# Antibody Fv variants against bleomycin resistance protein

The target was bleomycin resistance protein from the Terrabacteria group: MTFLAATPALPVRDVARAVAFYRERLGFESPHVDPGFAVMRRDRVEIHLWEANNPSCPGAEPFLAGSASCRVRVTGLPQLYAEFQAQGVVHPNGALAGRPWGVDDFTILDIDGNAIGFDAPTGADS

The starting Fv, with each chain numbered sequentially, was: VH: QVQLVQSGAEVKKPGASVKVSCKASGYTRNIVYIHWVRQAPGQGLEWMGRINVASGRTKYAPRLQDRVTMTRDTSTSTVYMELSSLRSEDTAVYYCARLHLEEPDYWGQGTTVTVSS VL: DVVMTQSPLSLPVTLGQPASISCKSSQSLQLSGGSTFLNWFQQRPGQSPRRLIYWASDRDSGVPDRFSGSGSGTDFTLKISRVEAEDVGVYYCMQALQDPYTFGQGTRLEIK

Predicted structure:
Amino acid sequence: MTFLAATPALPVRDVARAVAFYRERLGFESPHVDPGFAVMRRDRVEIHLWEANNPSCPGAEPFLAGSASCRVRVTGLPQLYAEFQAQGVVHPNGALAGRPWGVDDFTILDIDGNAIGFDAPTGADS
Amino acid sequence: QVQLVQSGAEVKKPGASVKVSCKASGYTRNIVYIHWVRQAPGQGLEWMGRINVASGRTKYAPRLQDRVTMTRDTSTSTVYMELSSLRSEDTAVYYCARLHLEEPDYWGQGTTVTVSS
Amino acid sequence: DVVMTQSPLSLPVTLGQPASISCKSSQSLQLSGGSTFLNWFQQRPGQSPRRLIYWASDRDSGVPDRFSGSGSGTDFTLKISRVEAEDVGVYYCMQALQDPYTFGQGTRLEIK
């Protein structure tokens, strides 16, 4: 038995508008799009988007769009930062920086405020 | 304020290939995808596919995927569309376009490809 | 593939009169939450296409307010409240819900 991957599932207000944001700002593909759910993919990374609903469903917890976060390990971190900075999606407090534990990272906000961090070991990319 | 400028008209024989270029200029850093759309004489528009200009990844229309290849050169802000095994029904104007669901679209001027025996 | 069907295919209109173009999709373009993956394009004679409407009803910047889009699900309409000479051209609907993106056949608007 081997764990293979973890897939973030991020809550959004409107799946269609979120799919558009991930395609057009973040360069993801959308291989699967349903009324309340989408699969977003870039390279080997998969992120799921699900519609945050009012708490009208029995047994369901209330969900708020933008309430989740995830982190993605990447290569080419400085180039990816430049790409996302040009799209205007970098978190106000999430600019590219080195961390004391040996990684560089930056953070973006999606259309609903979900935070996605990107990191690589310091000095791993040229 | 983005401008897409395409290469000039081409005349080809059946079975040949054609490679059309699309150079982006102006405020280009917001471009993620360049799409290709063609239009046969007197006909409607057909989406051919798209390329991610940052990663080079492509998605092709299934009807064309065996014959179309899209590439990019990041140093010159240029994308290319190559269509192989040309047939007379491939005679069309080929457009590159930046299609965005919320930002303005931009289209190249079109490239006429004529396939004649 | 999602099939987009326009009607009419030819639309002669008197200057200053309204025009209406229908577009039907073979499946719903609307997701939960109401957003709809439907665009309208205009192609004037000898020119590249230009988008007029996105999300079925939102006008692009610079598009005159005499153009309006409406509809949901599978049935969509582009209206021109008062046709002007510059509106001559071919109008296409397009879906962007899923690959491949598909266009309607086009509606040729002419002044009679």

All structures were computer models, and all effects on binding were predicted from them rather than measured.

## Heavy His100Glu and light Leu31Tyr

The variant with heavy His100Glu and light Leu31Tyr was predicted to bind worse than the starting design, which remained the baseline. Heavy His100 had hydrogen-bonded to target Glu24, and light Leu31 had rested against target Val15, Ala16, Val33 and Pro35. The variant could not be placed reliably, so repulsion between glutamates and crowding by tyrosine were only possible explanations.

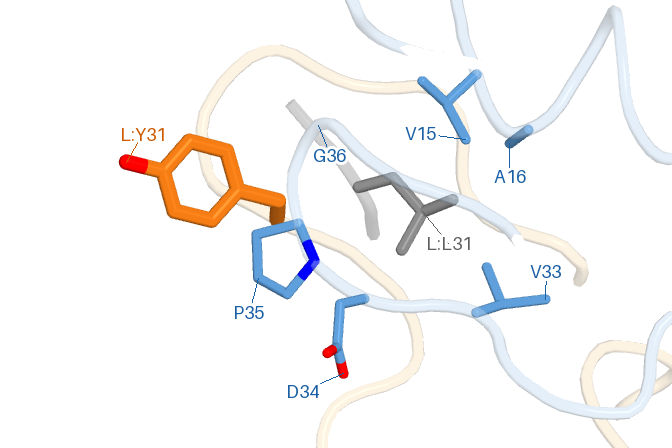
Light Leu31Tyr beside target Val15, Ala16, Val33 and Pro35, with the old side chain gray, the new one orange and target residues blue. Only one of the repeated predictions is pictured each time, with dashes for its possible hydrogen bonds; the text goes by what most predictions agree on, which may be fewer bonds.

## Heavy Val32Ile and Asn52Asp

Heavy Val32Ile with Asn52Asp was flagged as far looser than the baseline in predicted binding. Heavy Val32 had packed against target Glu24, while heavy Asn52 had only grazed target Gly27. No dependable model of the complex emerged to explain the loss.

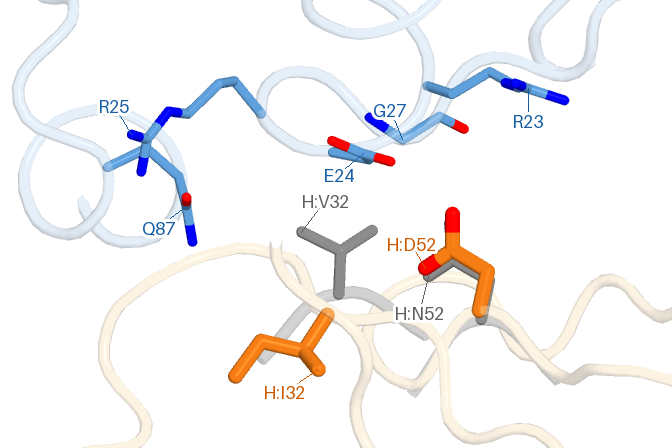
Heavy Val32Ile and Asn52Asp, overlaid on the baseline pose near target Glu24, Arg25 and Gly27.

## Heavy His100Arg

Against the target, the heavy His100Arg variant was predicted to perform far better, and it became the baseline. Where histidine had contacted target Glu24, arginine lay along target Arg25 and hydrogen-bonded to target Gln87. Its longer reach and hydrogen-bond donors apparently outweighed both the nearby like charge and losses elsewhere, including the bond from light Tyr101 to target Arg23.

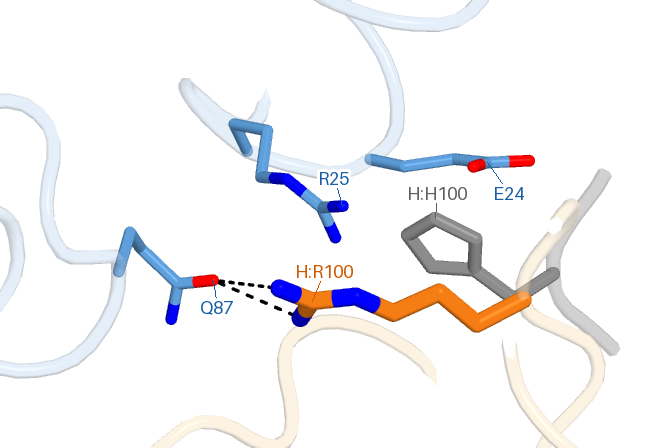
Heavy His100Arg with target Glu24, Arg25 and Gln87.

## Heavy Asn30Thr and light Phe37Thr

With heavy Asn30Thr and light Phe37Thr, the modelled Fv appeared to bind less tightly than the baseline. Heavy Thr30 kept the backbone hydrogen bond to target Gln87 but lost packing against target Ala86. Light Phe37 had covered target Ala16, Val19 and Arg23, whereas threonine scarcely reached Ala16. Reduced nonpolar contact was a plausible cause, though neither mutation was tested alone.

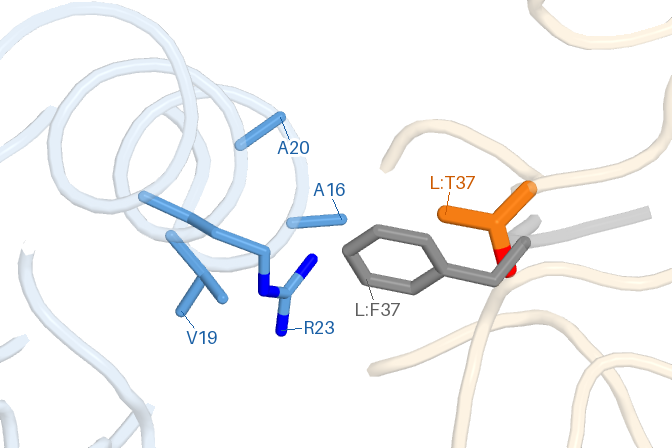
Light Phe37Thr with target Ala16, Val19, Ala20 and Arg23.

## Heavy Arg29Tyr and light Ser35Tyr

Heavy Arg29Tyr with light Ser35Tyr seemed to help predicted binding, and both were carried forward. Heavy Tyr29 packed against target Ala86, which arginine had only brushed. Light Tyr35 replaced serine's hydrogen bonds to target Asp14 and Arg17 with packing. Light Leu31 gained a backbone hydrogen bond with target Gly36, while light Asp58 lost its salt bridge to target Arg17. The broad rings may have repaid the lost polar contacts.

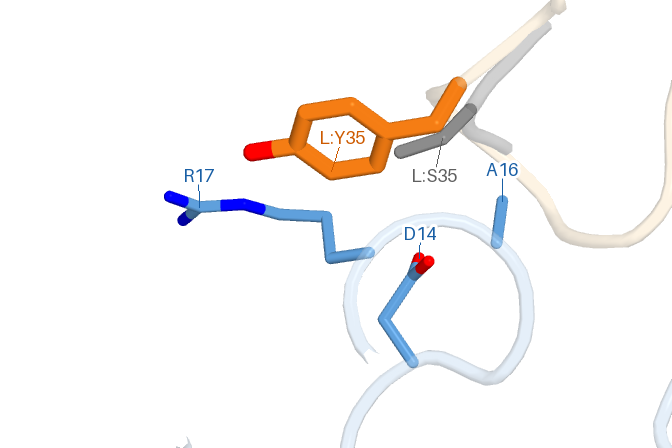
Light Ser35Tyr with target Asp14, Ala16 and Arg17.

## Heavy Val32Leu

The heavy Val32Leu variant was predicted to bind about as well as the baseline and was not kept. Packing moved from target Glu24 to Arg25 and Glu83, and heavy Tyr33 lost its hydrogen bond to the backbone of target Phe28. The exchange appeared roughly even.

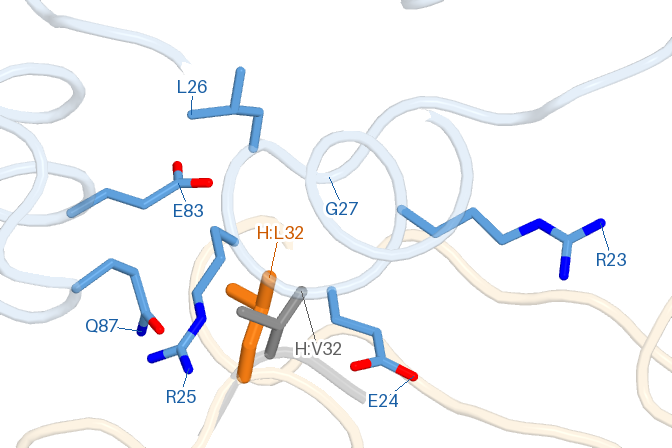
Heavy Val32Leu with target Glu24, Arg25 and Glu83.

## Heavy Ser55Asp

Heavy Ser55Asp was flagged by the prediction as probably looser than the baseline. Serine had hardly met target Arg42, whereas aspartate formed a salt bridge with it, so the contacts did not explain the result. In general, a salt bridge need not repay the cost of stripping water from its charges.

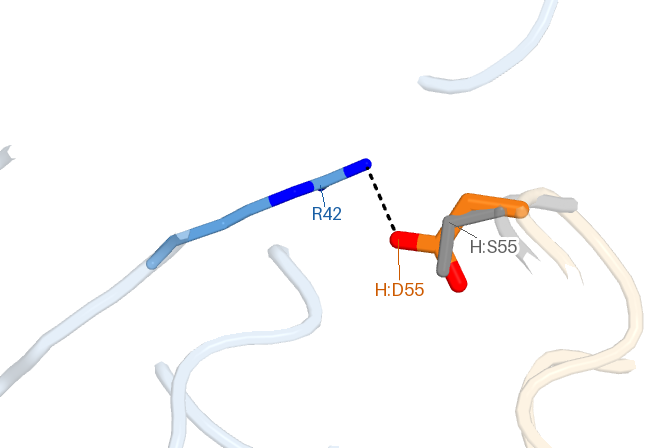
Heavy Ser55Asp with target Arg42.

## Heavy Val32Tyr

Against the target, the heavy Val32Tyr variant was computed to perform far worse than the baseline. Tyrosine reached beyond target Glu24 to Arg25, Leu26, Gly27 and Gln87, and hydrogen-bonded to target Glu83. However, heavy Ala54 lost its packing against target Glu83, as did heavy Arg100 against target Arg25. The ring probably gained its contacts by displacing useful neighbors.

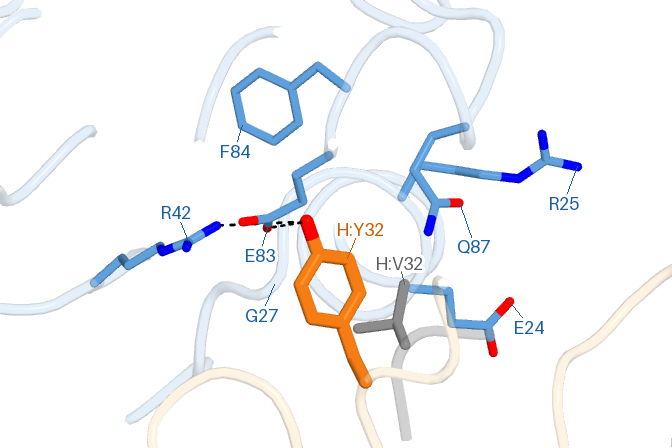
Heavy Val32Tyr with target Glu24, Arg25, Glu83 and Gln87.

## Light Gln30Leu and Tyr35Asp

With light Gln30Leu and Tyr35Asp, the Fv was expected to bind far less tightly than the baseline. Either residue at light position 30 only skimmed target Pro35. Light Asp35 formed a salt bridge with target Arg17 but put negative charge beside target Asp14, where tyrosine had packed. This mixed-charge patch may suit a neutral residue better, although the mutations were not separated.

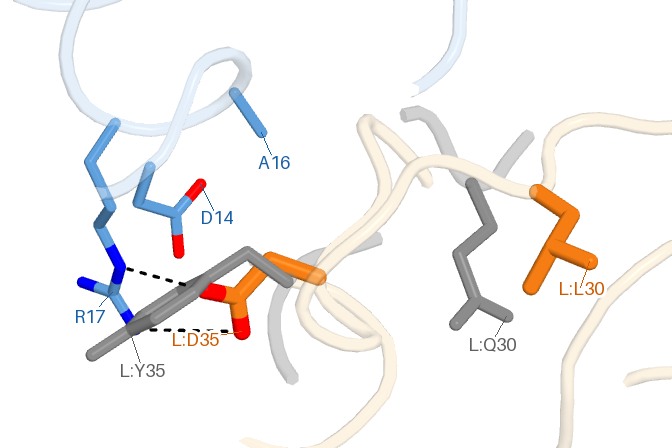
Light Tyr35Asp and Gln30Leu with target Asp14, Ala16 and Arg17.

## Light Tyr35Ser

Light Tyr35Ser seemed to hurt predicted binding, so tyrosine stayed. Serine recovered its hydrogen bonds to target Asp14 and Arg17, and light Asp58 its salt bridge, but the ring's packing and the bond between light Leu31 and target Gly36 disappeared. This single reversion indicated that light Tyr35 contributed in its own right, while leaving the value of heavy Tyr29 unresolved.

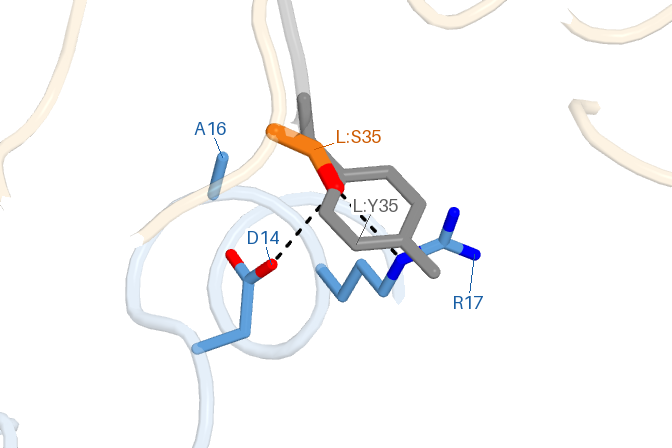
Light Tyr35Ser with target Asp14, Ala16 and Arg17.

## Heavy Asn30Phe and Asn52Asp, light Ser32Ile

The variant combining heavy Asn30Phe and Asn52Asp with light Ser32Ile was predicted to bind far worse than the baseline. Heavy Asn30 had made a backbone hydrogen bond to target Gln87, and light Ser32 had hydrogen-bonded to target Asp14, which an isoleucine side chain cannot do. The new pose was too uncertain to interpret. Heavy Asn52Asp, near target Gly27, again accompanied a large loss without being isolated.

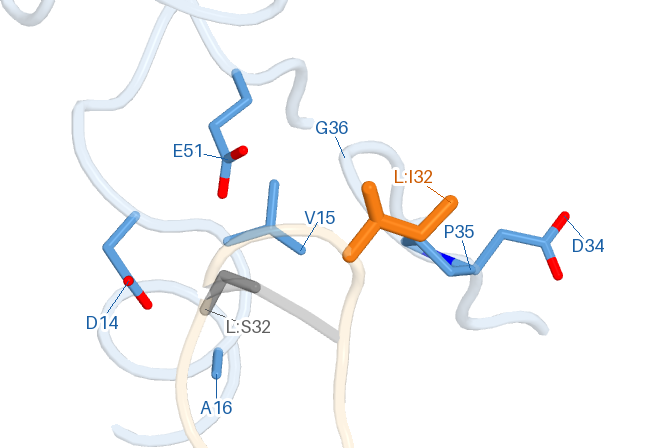
Light Ser32Ile, overlaid on the baseline pose near target Asp14, Pro35 and Gly36.

## Heavy Val32Ala, light Leu31Lys and Ala96Val

Heavy Val32Ala with light Leu31Lys and Ala96Val was flagged as far looser than the baseline in computed binding. Heavy Ala32 retained little contact with target Glu24. Light Lys31 still met target Val33 and Asp34 but lost Ala16 and the bond to Gly36, while light Val96 preserved the backbone bond to target Arg23. Poorer packing at either of the first two sites could have been responsible.

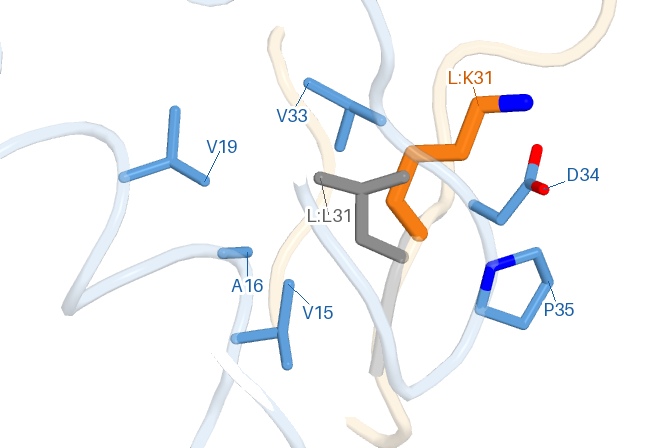
Light Leu31Lys with target Ala16, Val33 and Asp34.

## Heavy Asn30Thr and Val32Pro, light Leu31Glu

Against the target, the variant with heavy Asn30Thr, heavy Val32Pro and light Leu31Glu was predicted to perform far worse than the baseline. It gave no trustworthy pose. Proline might have distorted the loop facing target Glu24 and Gln87, and glutamate might have been ill suited to leucine's place beside target Ala16, Val33 and acidic Asp34.

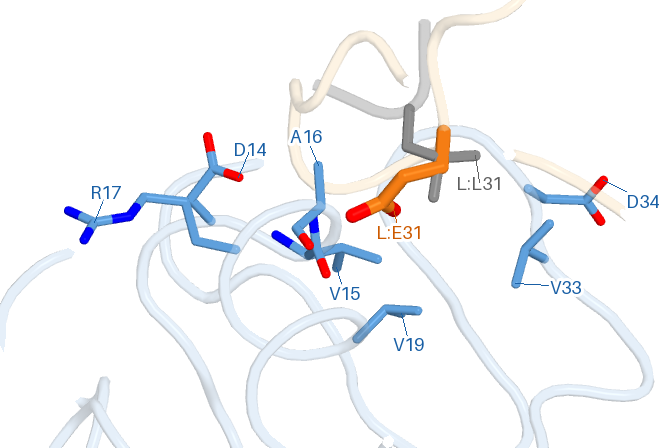
Light Leu31Glu, overlaid on the baseline pose near target Ala16, Val33 and Asp34.

## Heavy Val32Leu, light Ala96Ser and Gln98Tyr

With heavy Val32Leu, light Ala96Ser and light Gln98Tyr, the modelled Fv appeared to bind more tightly and became the baseline. Heavy Leu32 packed against target Arg25 instead of Glu24, and light Ser96 kept the backbone bond to target Arg23. Light Gln98 had only grazed that arginine, whereas tyrosine lay against target Val33. Since heavy Val32Leu alone had been neutral, this added nonpolar contact was a plausible but unproven source of the gain.

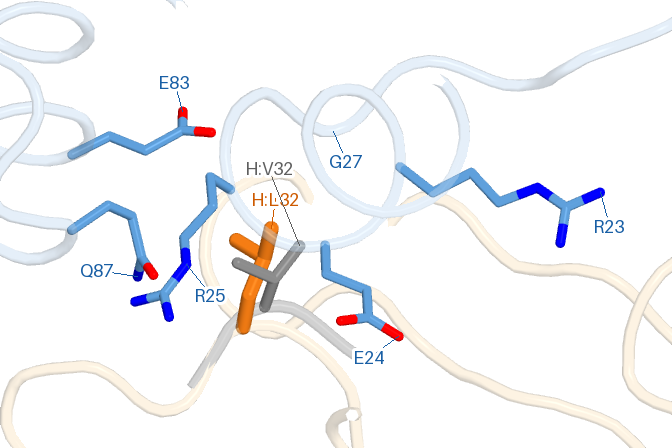
Heavy Val32Leu with target Glu24, Arg25 and Glu83.

## Heavy Leu32Pro, light Tyr35Ser and Tyr98Gln

Heavy Leu32Pro with light Tyr35Ser and Tyr98Gln seemed to hurt predicted binding greatly. Ring packing against target Asp14, Arg17 and Val33 was lost, although serine's hydrogen bonds returned. Proline met target Gln87 instead of Arg25, heavy Asn30 lost its bond to that glutamine, and heavy Arg100 lost its contacts with target Glu24. The damage was probably shared between the chains.

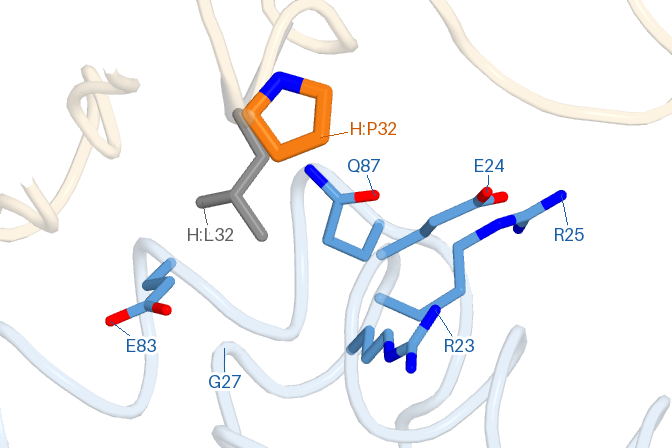
Heavy Leu32Pro with target Glu24, Arg25 and Gln87.

## Heavy Tyr33Phe

The heavy Tyr33Phe variant was predicted to bind about as well as the baseline, which was retained. Tyrosine by then made only glancing contacts around target Gly27, Phe28 and Glu29, and phenylalanine packed against Gly27. The hydroxyl appeared dispensable in this setting.

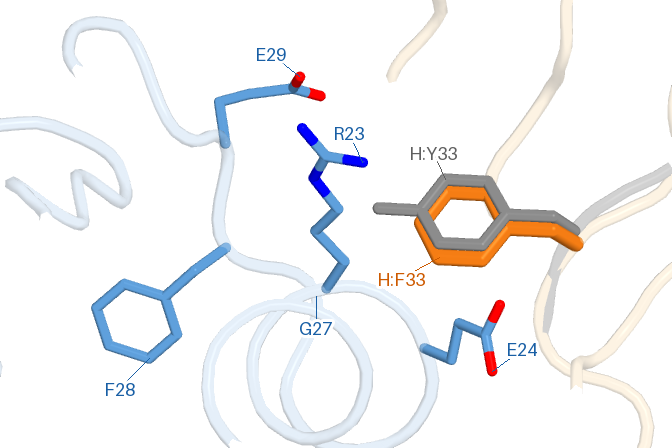
Heavy Tyr33Phe with target Gly27, Phe28 and Glu29.

## The best design and what the predictions favored

The best design carried heavy Arg29Tyr, Val32Leu and His100Arg with light Ser35Tyr, Ala96Ser and Gln98Tyr. Its interface was modelled with confidence, and it was predicted to bind far better than the start.

Its sequence was: VH: QVQLVQSGAEVKKPGASVKVSCKASGYTYNILYIHWVRQAPGQGLEWMGRINVASGRTKYAPRLQDRVTMTRDTSTSTVYMELSSLRSEDTAVYYCARLRLEEPDYWGQGTTVTVSS VL: DVVMTQSPLSLPVTLGQPASISCKSSQSLQLSGGYTFLNWFQQRPGQSPRRLIYWASDRDSGVPDRFSGSGSGTDFTLKISRVEAEDVGVYYCMQSLYDPYTFGQGTRLEIK

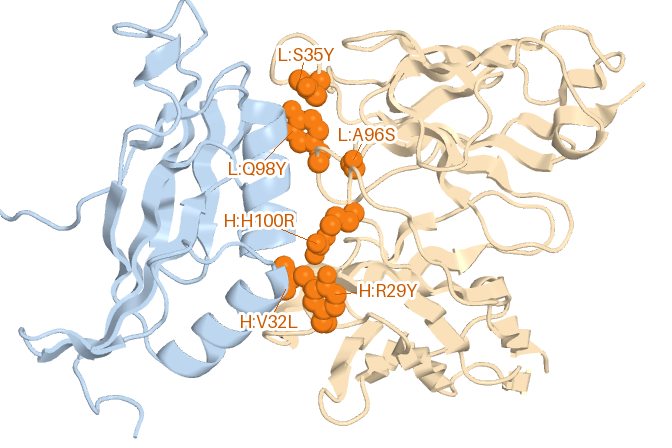
The whole complex, with the target pale blue, the Fv pale orange and side chains differing from the start as orange spheres.

The predictions most clearly favored arginine at heavy position 100, reaching target Glu24, Arg25 and Gln87, and tyrosine at light position 35, covering target Asp14 and Arg17. With less direct support, they favored nonpolar or aromatic side chains at light positions 31, 37 and 98, over target Ala16, Val19 and Val33. Heavy position 32 suited valine or leucine, and heavy position 33 accepted tyrosine or phenylalanine.

Several supporting residues were never varied. Light Trp55 packed against target Ala16, Arg17 and Ala20, and heavy Arg50, Glu102 and Glu103 formed salt bridges with target Glu29, Arg17 and Arg25, respectively.

The predictions disfavored tyrosine at heavy position 32 and aspartate at heavy position 55, despite their added contacts. On evidence from combined mutations only, they also discouraged proline or alanine at heavy position 32, charge at light position 31, threonine at light position 37, and acidic residues at heavy positions 52 and 100 or light position 35.